The target is the bacteriophage CI repressor N-terminal domain-containing protein from Desulfovibrio.

Target sequence: MDNQNFDEQMGRIKLITGKRTQVELADLLGVKQSSISDAKRRGSIPANWLIVLMRLNCANPEWILTGNGPLFVSFSPIRPLYKTEDEEADYKAKEKVLRQLPTRMLAEELVRRISIS

Starting antibody Fv, numbered sequentially along each chain: VH: DVQLQESGPSLVKPSQTLSLTCSVTGDSITGGLQSWIRKFPGNRLEYMGFVFGKNSPSYNPSLKSRISITRDTSKNQYYLDLNSVTTEDTATYYCANDLHAYWGQGTLVTVSA VL: DIVLTQSPATLSVTPGNSVSLSCRASQSAGRLLHWYQQKSHESPRLLIKYASQRESGIPSRFSGSGSGTDFTLSINSVETEDFGMYFCQQLKGNFFTFGGGTKLEIK

Every structure and binding outcome here is computed rather than measured.

## Step 1: heavy-chain 26 and 55

Could you say whether heavy-chain Gly26Tyr/Asn55Tyr is favourable for binding?

Prediction: No, unfavourable. Gly26 in CDR-H1 has no stable contact, and Asn55 in CDR-H2 only grazes target Gly67. With both tyrosines, the antibody cannot be placed reliably. Added bulk may disturb these loops, but neither mutation can be blamed alone.

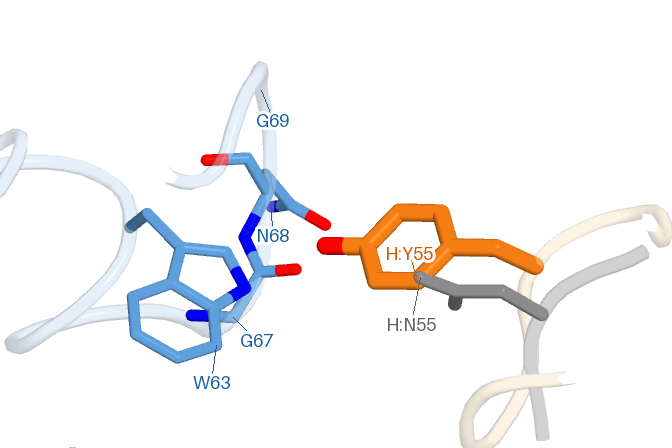
Heavy-chain Asn55Tyr is overlaid on the earlier pose, with the old side chain gray, the new orange, and target Trp63, Gly67, Asn68 and Gly69 blue. In every panel, a dashed line is a polar contact in that particular model; only those that persist from model to model count as bonds in the text.

## Step 2: heavy-chain 27 and 33

True or false: would heavy-chain Asp27Tyr/Leu33Thr cost some binding?

Prediction: True, binding is reduced. In CDR-H1, Asp27 brushes target Arg20 and Leu33 rests against target Leu15. The variant's placement is uncertain. Removing a negative charge near arginine, shrinking a hydrophobic side chain, or both could be responsible.

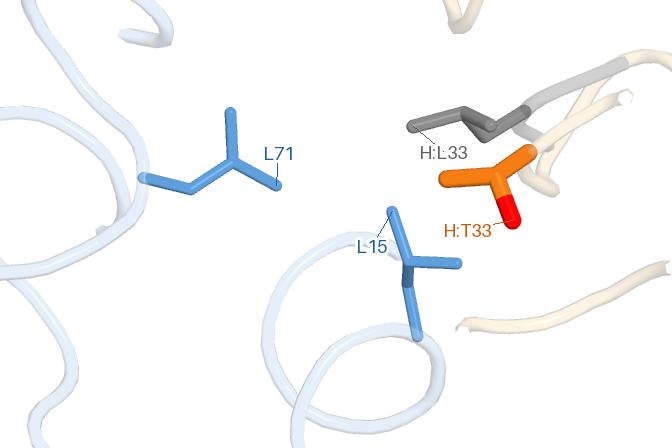
Heavy-chain Leu33Thr is shown with target Leu15 and Leu71.

## Step 3: light-chain 30

In which direction, if any, does light-chain Gly30Asn move binding?

Prediction: Upward, binding improves. This CDR-L1 glycine makes no lasting contact, whereas asparagine packs against target Cys58, plausibly filling unused space. The heavy-chain contacts also shift: Asp27 gains a salt bridge to target Lys14, Phe52 reaches target Leu71, and Leu33 leaves target Leu15. The mutation is kept.

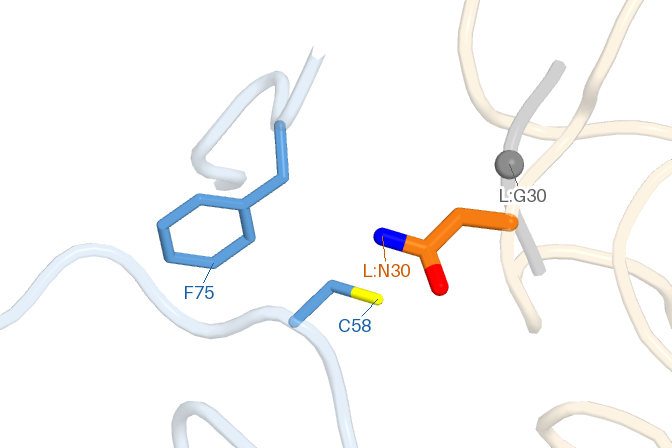
Light-chain Gly30Asn is shown with target Cys58 and Phe75.

## Step 4: light-chain 50

Is light-chain Tyr50Met likely to make the best design so far stickier?

Prediction: No, likely less sticky. Tyr50 in CDR-L2 hydrogen-bonds to the backbone of target Ile16 and packs against Ile16, Asn57 and Phe72. Methionine keeps the latter two contacts but loses Ile16. That loss probably matters, although several heavy-chain contacts rearrange too.

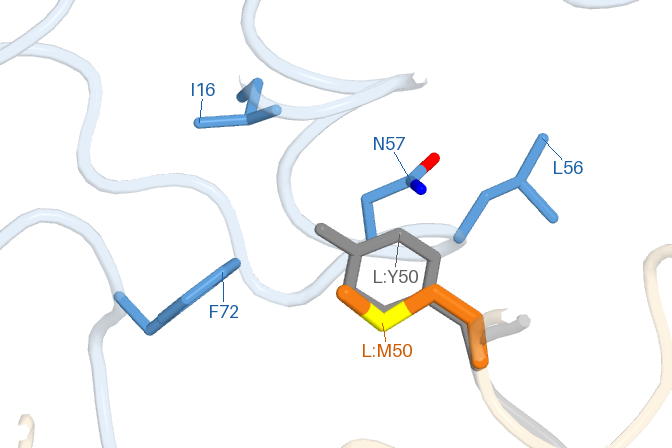
Light-chain Tyr50Met is shown with target Ile16, Leu56, Asn57 and Phe72.

## Step 5: light-chain 30

May I ask whether light-chain Asn30Ser favours binding?

Prediction: Neutral, neither favourable nor harmful. Packing against target Cys58 gives way to glancing contacts with Cys58, Ser74 and Phe75. Heavy-chain Asp27 loses its bridge to target Lys14, suggesting that the bridge is dispensable. Asn30 stays.

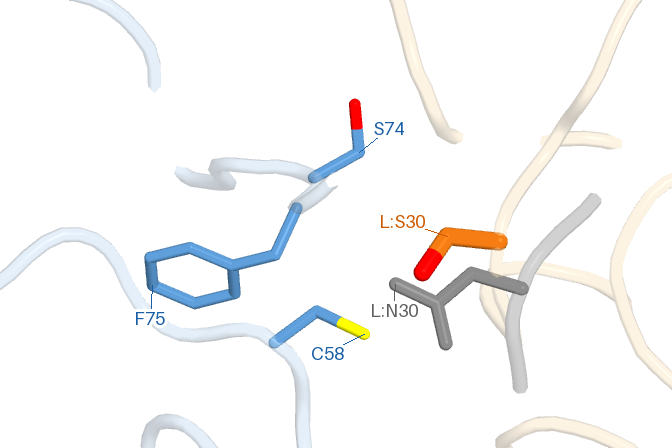
Light-chain Asn30Ser is shown with target Cys58, Ser74 and Phe75.

## Step 6: light-chain 50

True or false: would light-chain Tyr50Asn weaken binding?

Prediction: True, much binding is lost. No dependable bound arrangement emerges. Asparagine can form hydrogen bonds, but is probably too short to span target Ile16, Asn57 and Phe72 as tyrosine does.

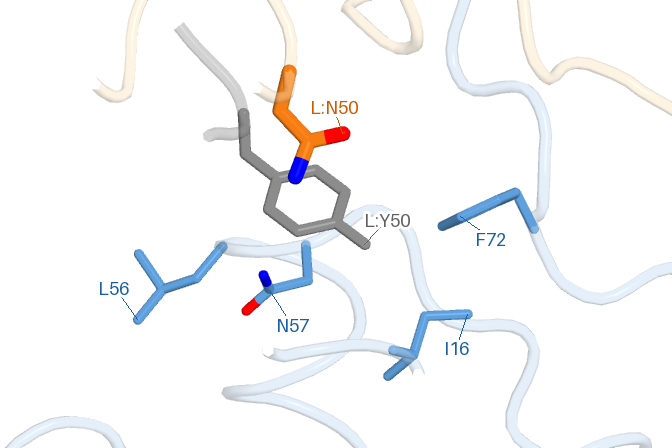
Light-chain Tyr50Asn is shown with target Ile16, Leu56, Asn57 and Phe72.

## Step 7: light-chain 32

Which way, if at all, does binding shift with light-chain Leu32Tyr?

Prediction: Downward, binding deteriorates sharply. Leu32 in CDR-L1 nestles against target Cys58 and Phe72. The variant cannot be positioned with confidence, so crowding by the larger, rigid ring is only a possible explanation.

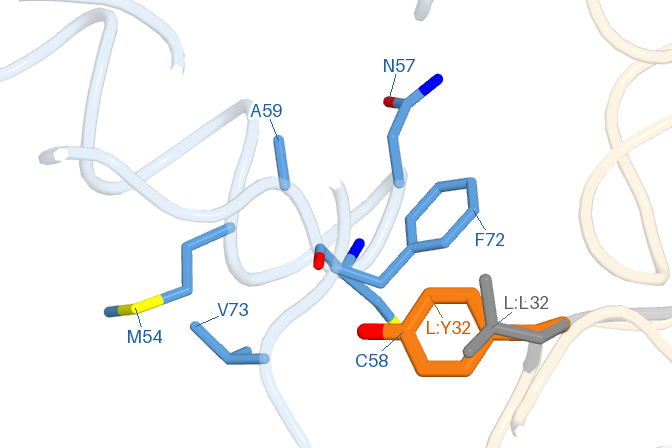
Light-chain Leu32Tyr is overlaid on the earlier pose, near target residues including Cys58 and Phe72.

## Step 8: heavy-chain 56 and light-chain 31

Is heavy-chain Ser56Gln/light-chain Arg31Ile likely to make the antibody stickier?

Prediction: Yes, likely stickier. In CDR-L1, Arg31 only skims target Arg55, Leu56 and Cys58, while isoleucine packs against Leu56 and Cys58. A hydrophobic residue may suit this patch better than a positive charge near Arg55. Heavy-chain position 56 in CDR-H2 makes no persistent contact either way, but neither mutation is tested alone. Both are kept, despite lost heavy-chain contacts from Asp27 to target Lys14 and from Phe52 to target Leu71.

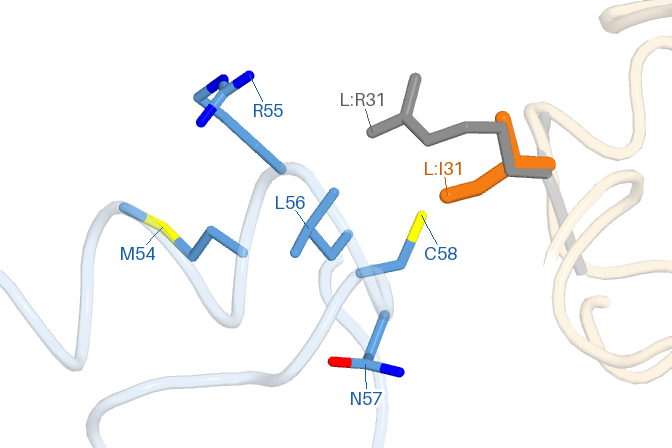
Light-chain Arg31Ile is shown with target Met54 through Cys58.

## Step 9: light-chain 50

Could you say whether light-chain Tyr50Val is favourable for binding?

Prediction: No, strongly unfavourable. Valine retains packing only against target Asn57, giving up Ile16, Phe72 and the backbone hydrogen bond. Hydrophobicity without reach appears insufficient.

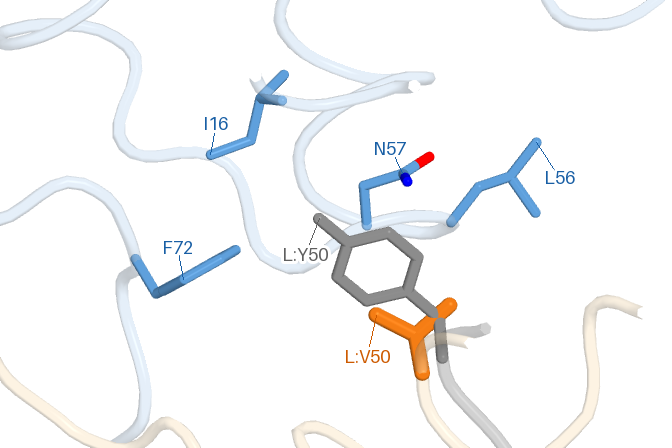
Light-chain Tyr50Val is shown with target Ile16, Leu56, Asn57 and Phe72.

## Step 10: light-chain 50

True or false: would light-chain Tyr50Ile sacrifice binding?

Prediction: True, a great deal is lost. Tyrosine's hydrogen bond and packing give way to faint contacts with target Leu56, Asn57 and Phe72, suggesting that a branched side chain replaces the flat ring poorly. Heavy-chain Leu33 and Phe50 gain packing against target Leu71 without making up the difference.

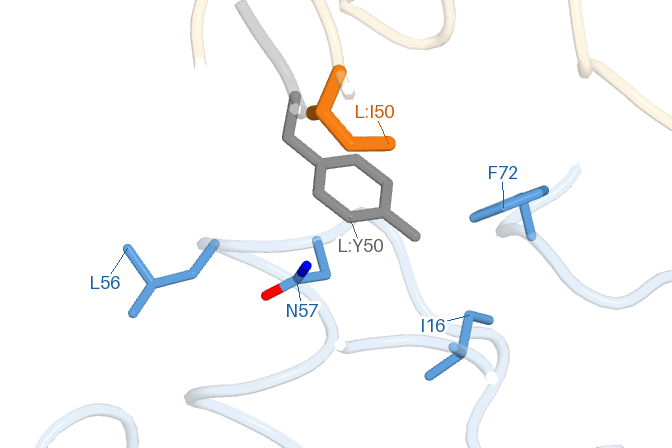
Light-chain Tyr50Ile is shown with target Ile16, Leu56, Asn57 and Phe72.

## Step 11: heavy-chain 98

For heavy-chain Asp98Leu, what is the direction of any change in binding?

Prediction: Downward, binding deteriorates. Asp98 in CDR-H3 lies against target Leu15. Leucine might seem a better chemical match, yet it holds no consistent contact. Aspartate may help shape the loop, though the contacts do not establish this.

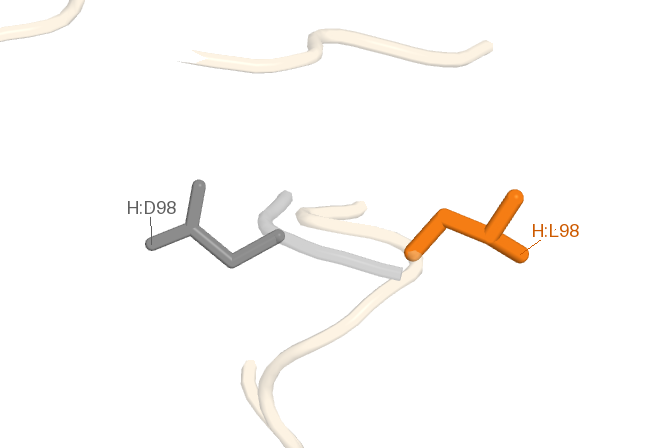
Heavy-chain Asp98Leu is shown with the earlier binder overlaid on the new pose and no target residue close enough to draw.

## Step 12: light-chain 50

Is light-chain Tyr50Gln likely to make the antibody stickier?

Prediction: No, likely far less sticky. Glutamine packs against target Asn57 and hydrogen-bonds to its side chain and backbone, but loses Ile16 and Phe72. New bonds to one residue apparently cannot replace tyrosine's broader fit, even though light-chain Lys49 no longer sits near the like-charged target Lys19.

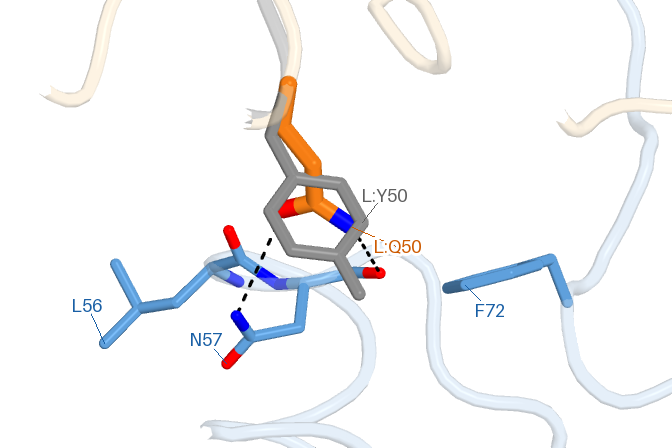
Light-chain Tyr50Gln is shown near target Leu56, Asn57 and Phe72, with the earlier binder overlaid on the new pose.

## Step 13: light-chain 50

Would you call light-chain Tyr50Thr favourable for binding?

Prediction: No, highly unfavourable. The complex is too uncertain to assign new contacts. Short and branched like valine, threonine probably cannot bridge target Ile16 and Phe72, despite having a hydroxyl as tyrosine does.

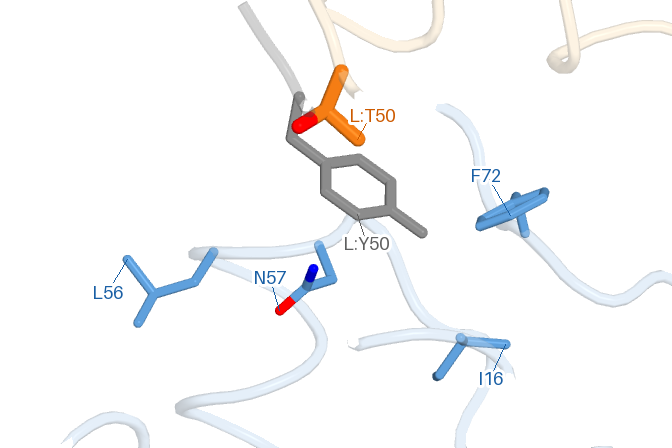
Light-chain Tyr50Thr is shown with target Ile16, Leu56, Asn57 and Phe72.

## Step 14: heavy-chain 52 and light-chain 32

True or false: would heavy-chain Phe52Ile/light-chain Leu32Phe cost binding?

Prediction: True, the loss is large. Beforehand, Phe52 in CDR-H2 meets target Leu15 and Trp63, while Leu32 meets target Cys58 and Phe72. Afterwards, no reliable placement is found. A ring at 32 may crowd the site, echoing step 7, but removing the ring at 52 could also contribute.

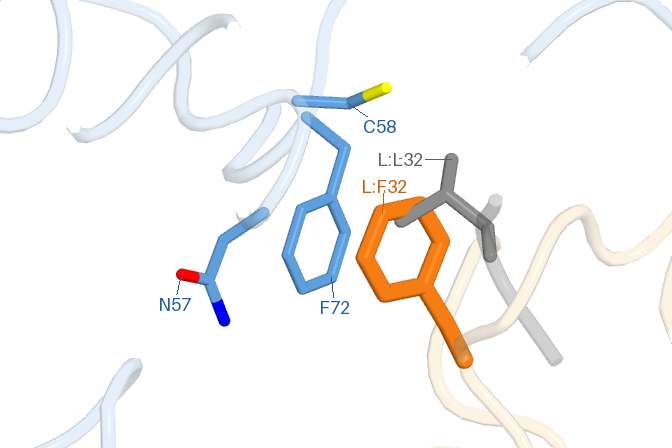
Light-chain Leu32Phe is shown with target Asn57, Cys58 and Phe72.

## Step 15: heavy-chain 52

In which direction, if any, does heavy-chain Phe52Tyr move binding?

Prediction: Upward, binding improves. Tyrosine preserves the packing against target Leu15 and Trp63 and adds Arg12. Its hydroxyl-tipped ring plausibly suits a hydrophobic patch with a polar edge, although no new hydrogen bond appears. The mutation joins the best design so far.

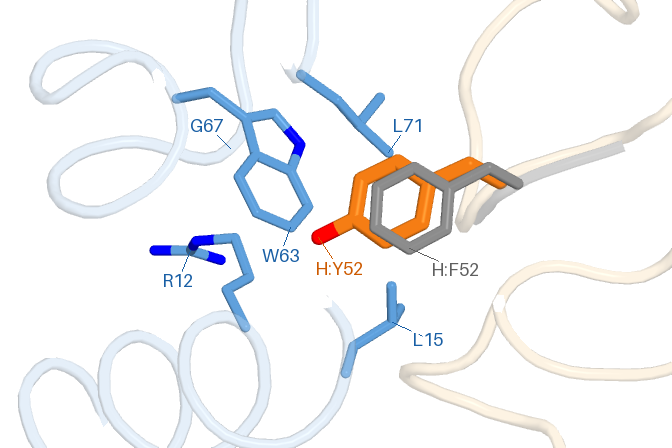
Heavy-chain Phe52Tyr is shown with target Arg12, Leu15, Trp63, Gly67 and Leu71.

## Step 16: heavy-chain 32 and light-chain 95

Is heavy-chain Gly32Ser/light-chain Phe95Val likely to make the antibody stickier?

Prediction: No, likely about unchanged. Before and after, position 32 in CDR-H1 just grazes target Leu15 and position 95 in CDR-L3 has no stable contact, which may explain the tolerance. Heavy-chain Tyr102 gains packing against target Arg20 without evident benefit. Neither mutation is kept.

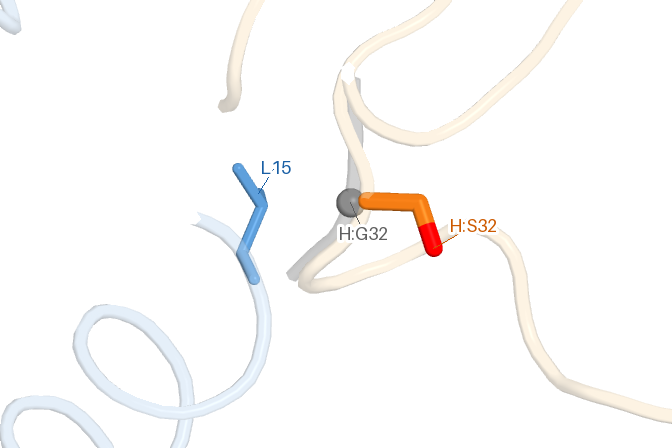
Heavy-chain Gly32Ser is shown with target Leu15.

## What the predictions favour

The overall best design carries heavy-chain Phe52Tyr/Ser56Gln and light-chain Gly30Asn/Arg31Ile. It is predicted to bind far better than the start, with a confidently modelled interface.

Final sequence: VH: DVQLQESGPSLVKPSQTLSLTCSVTGDSITGGLQSWIRKFPGNRLEYMGFVYGKNQPSYNPSLKSRISITRDTSKNQYYLDLNSVTTEDTATYYCANDLHAYWGQGTLVTVSA VL: DIVLTQSPATLSVTPGNSVSLSCRASQSANILLHWYQQKSHESPRLLIKYASQRESGIPSRFSGSGSGTDFTLSINSVETEDFGMYFCQQLKGNFFTFGGGTKLEIK

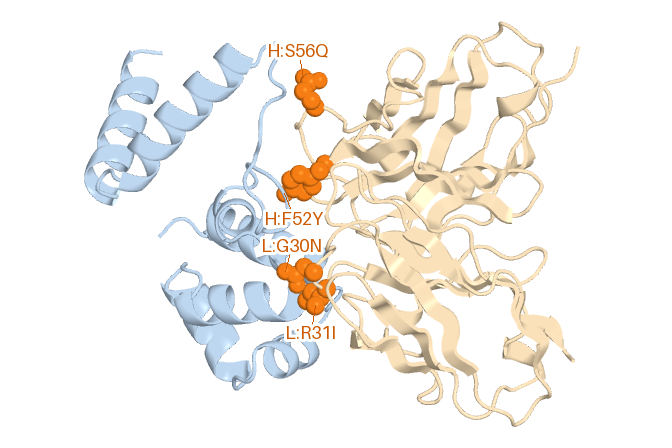
The final complex shows the target in pale blue, the antibody in pale orange and the mutated side chains as orange spheres.

Among light-chain positions, the predictions favour tyrosine at 50, whose ring meets target Asn57 and Phe72 while it hydrogen-bonds to the Ile16 backbone. Around target Leu56, Cys58 and Phe72, they favour a small polar residue at 30, leucine at 32 and probably hydrophobic isoleucine at 31. Light-chain Leu91 and Phe96 also cover target Phe72, while Lys49 and Gln53 hydrogen-bond to the target backbone at Thr17 and Leu56.

Among heavy-chain positions, they favour tyrosine at 52, against target Arg12, Leu15 and Trp63, and aspartate over leucine at 98. Heavy-chain Leu99 supplies hydrophobic packing against target Leu15, Ile16 and Leu71, while target Arg20 receives a salt bridge from heavy-chain Asp27 and a hydrogen bond from Tyr102.

Above all, the predictions argue against replacing light-chain Tyr50, where even methionine, the least damaging substitute tried, falls short, and against placing an aromatic ring at light-chain 32.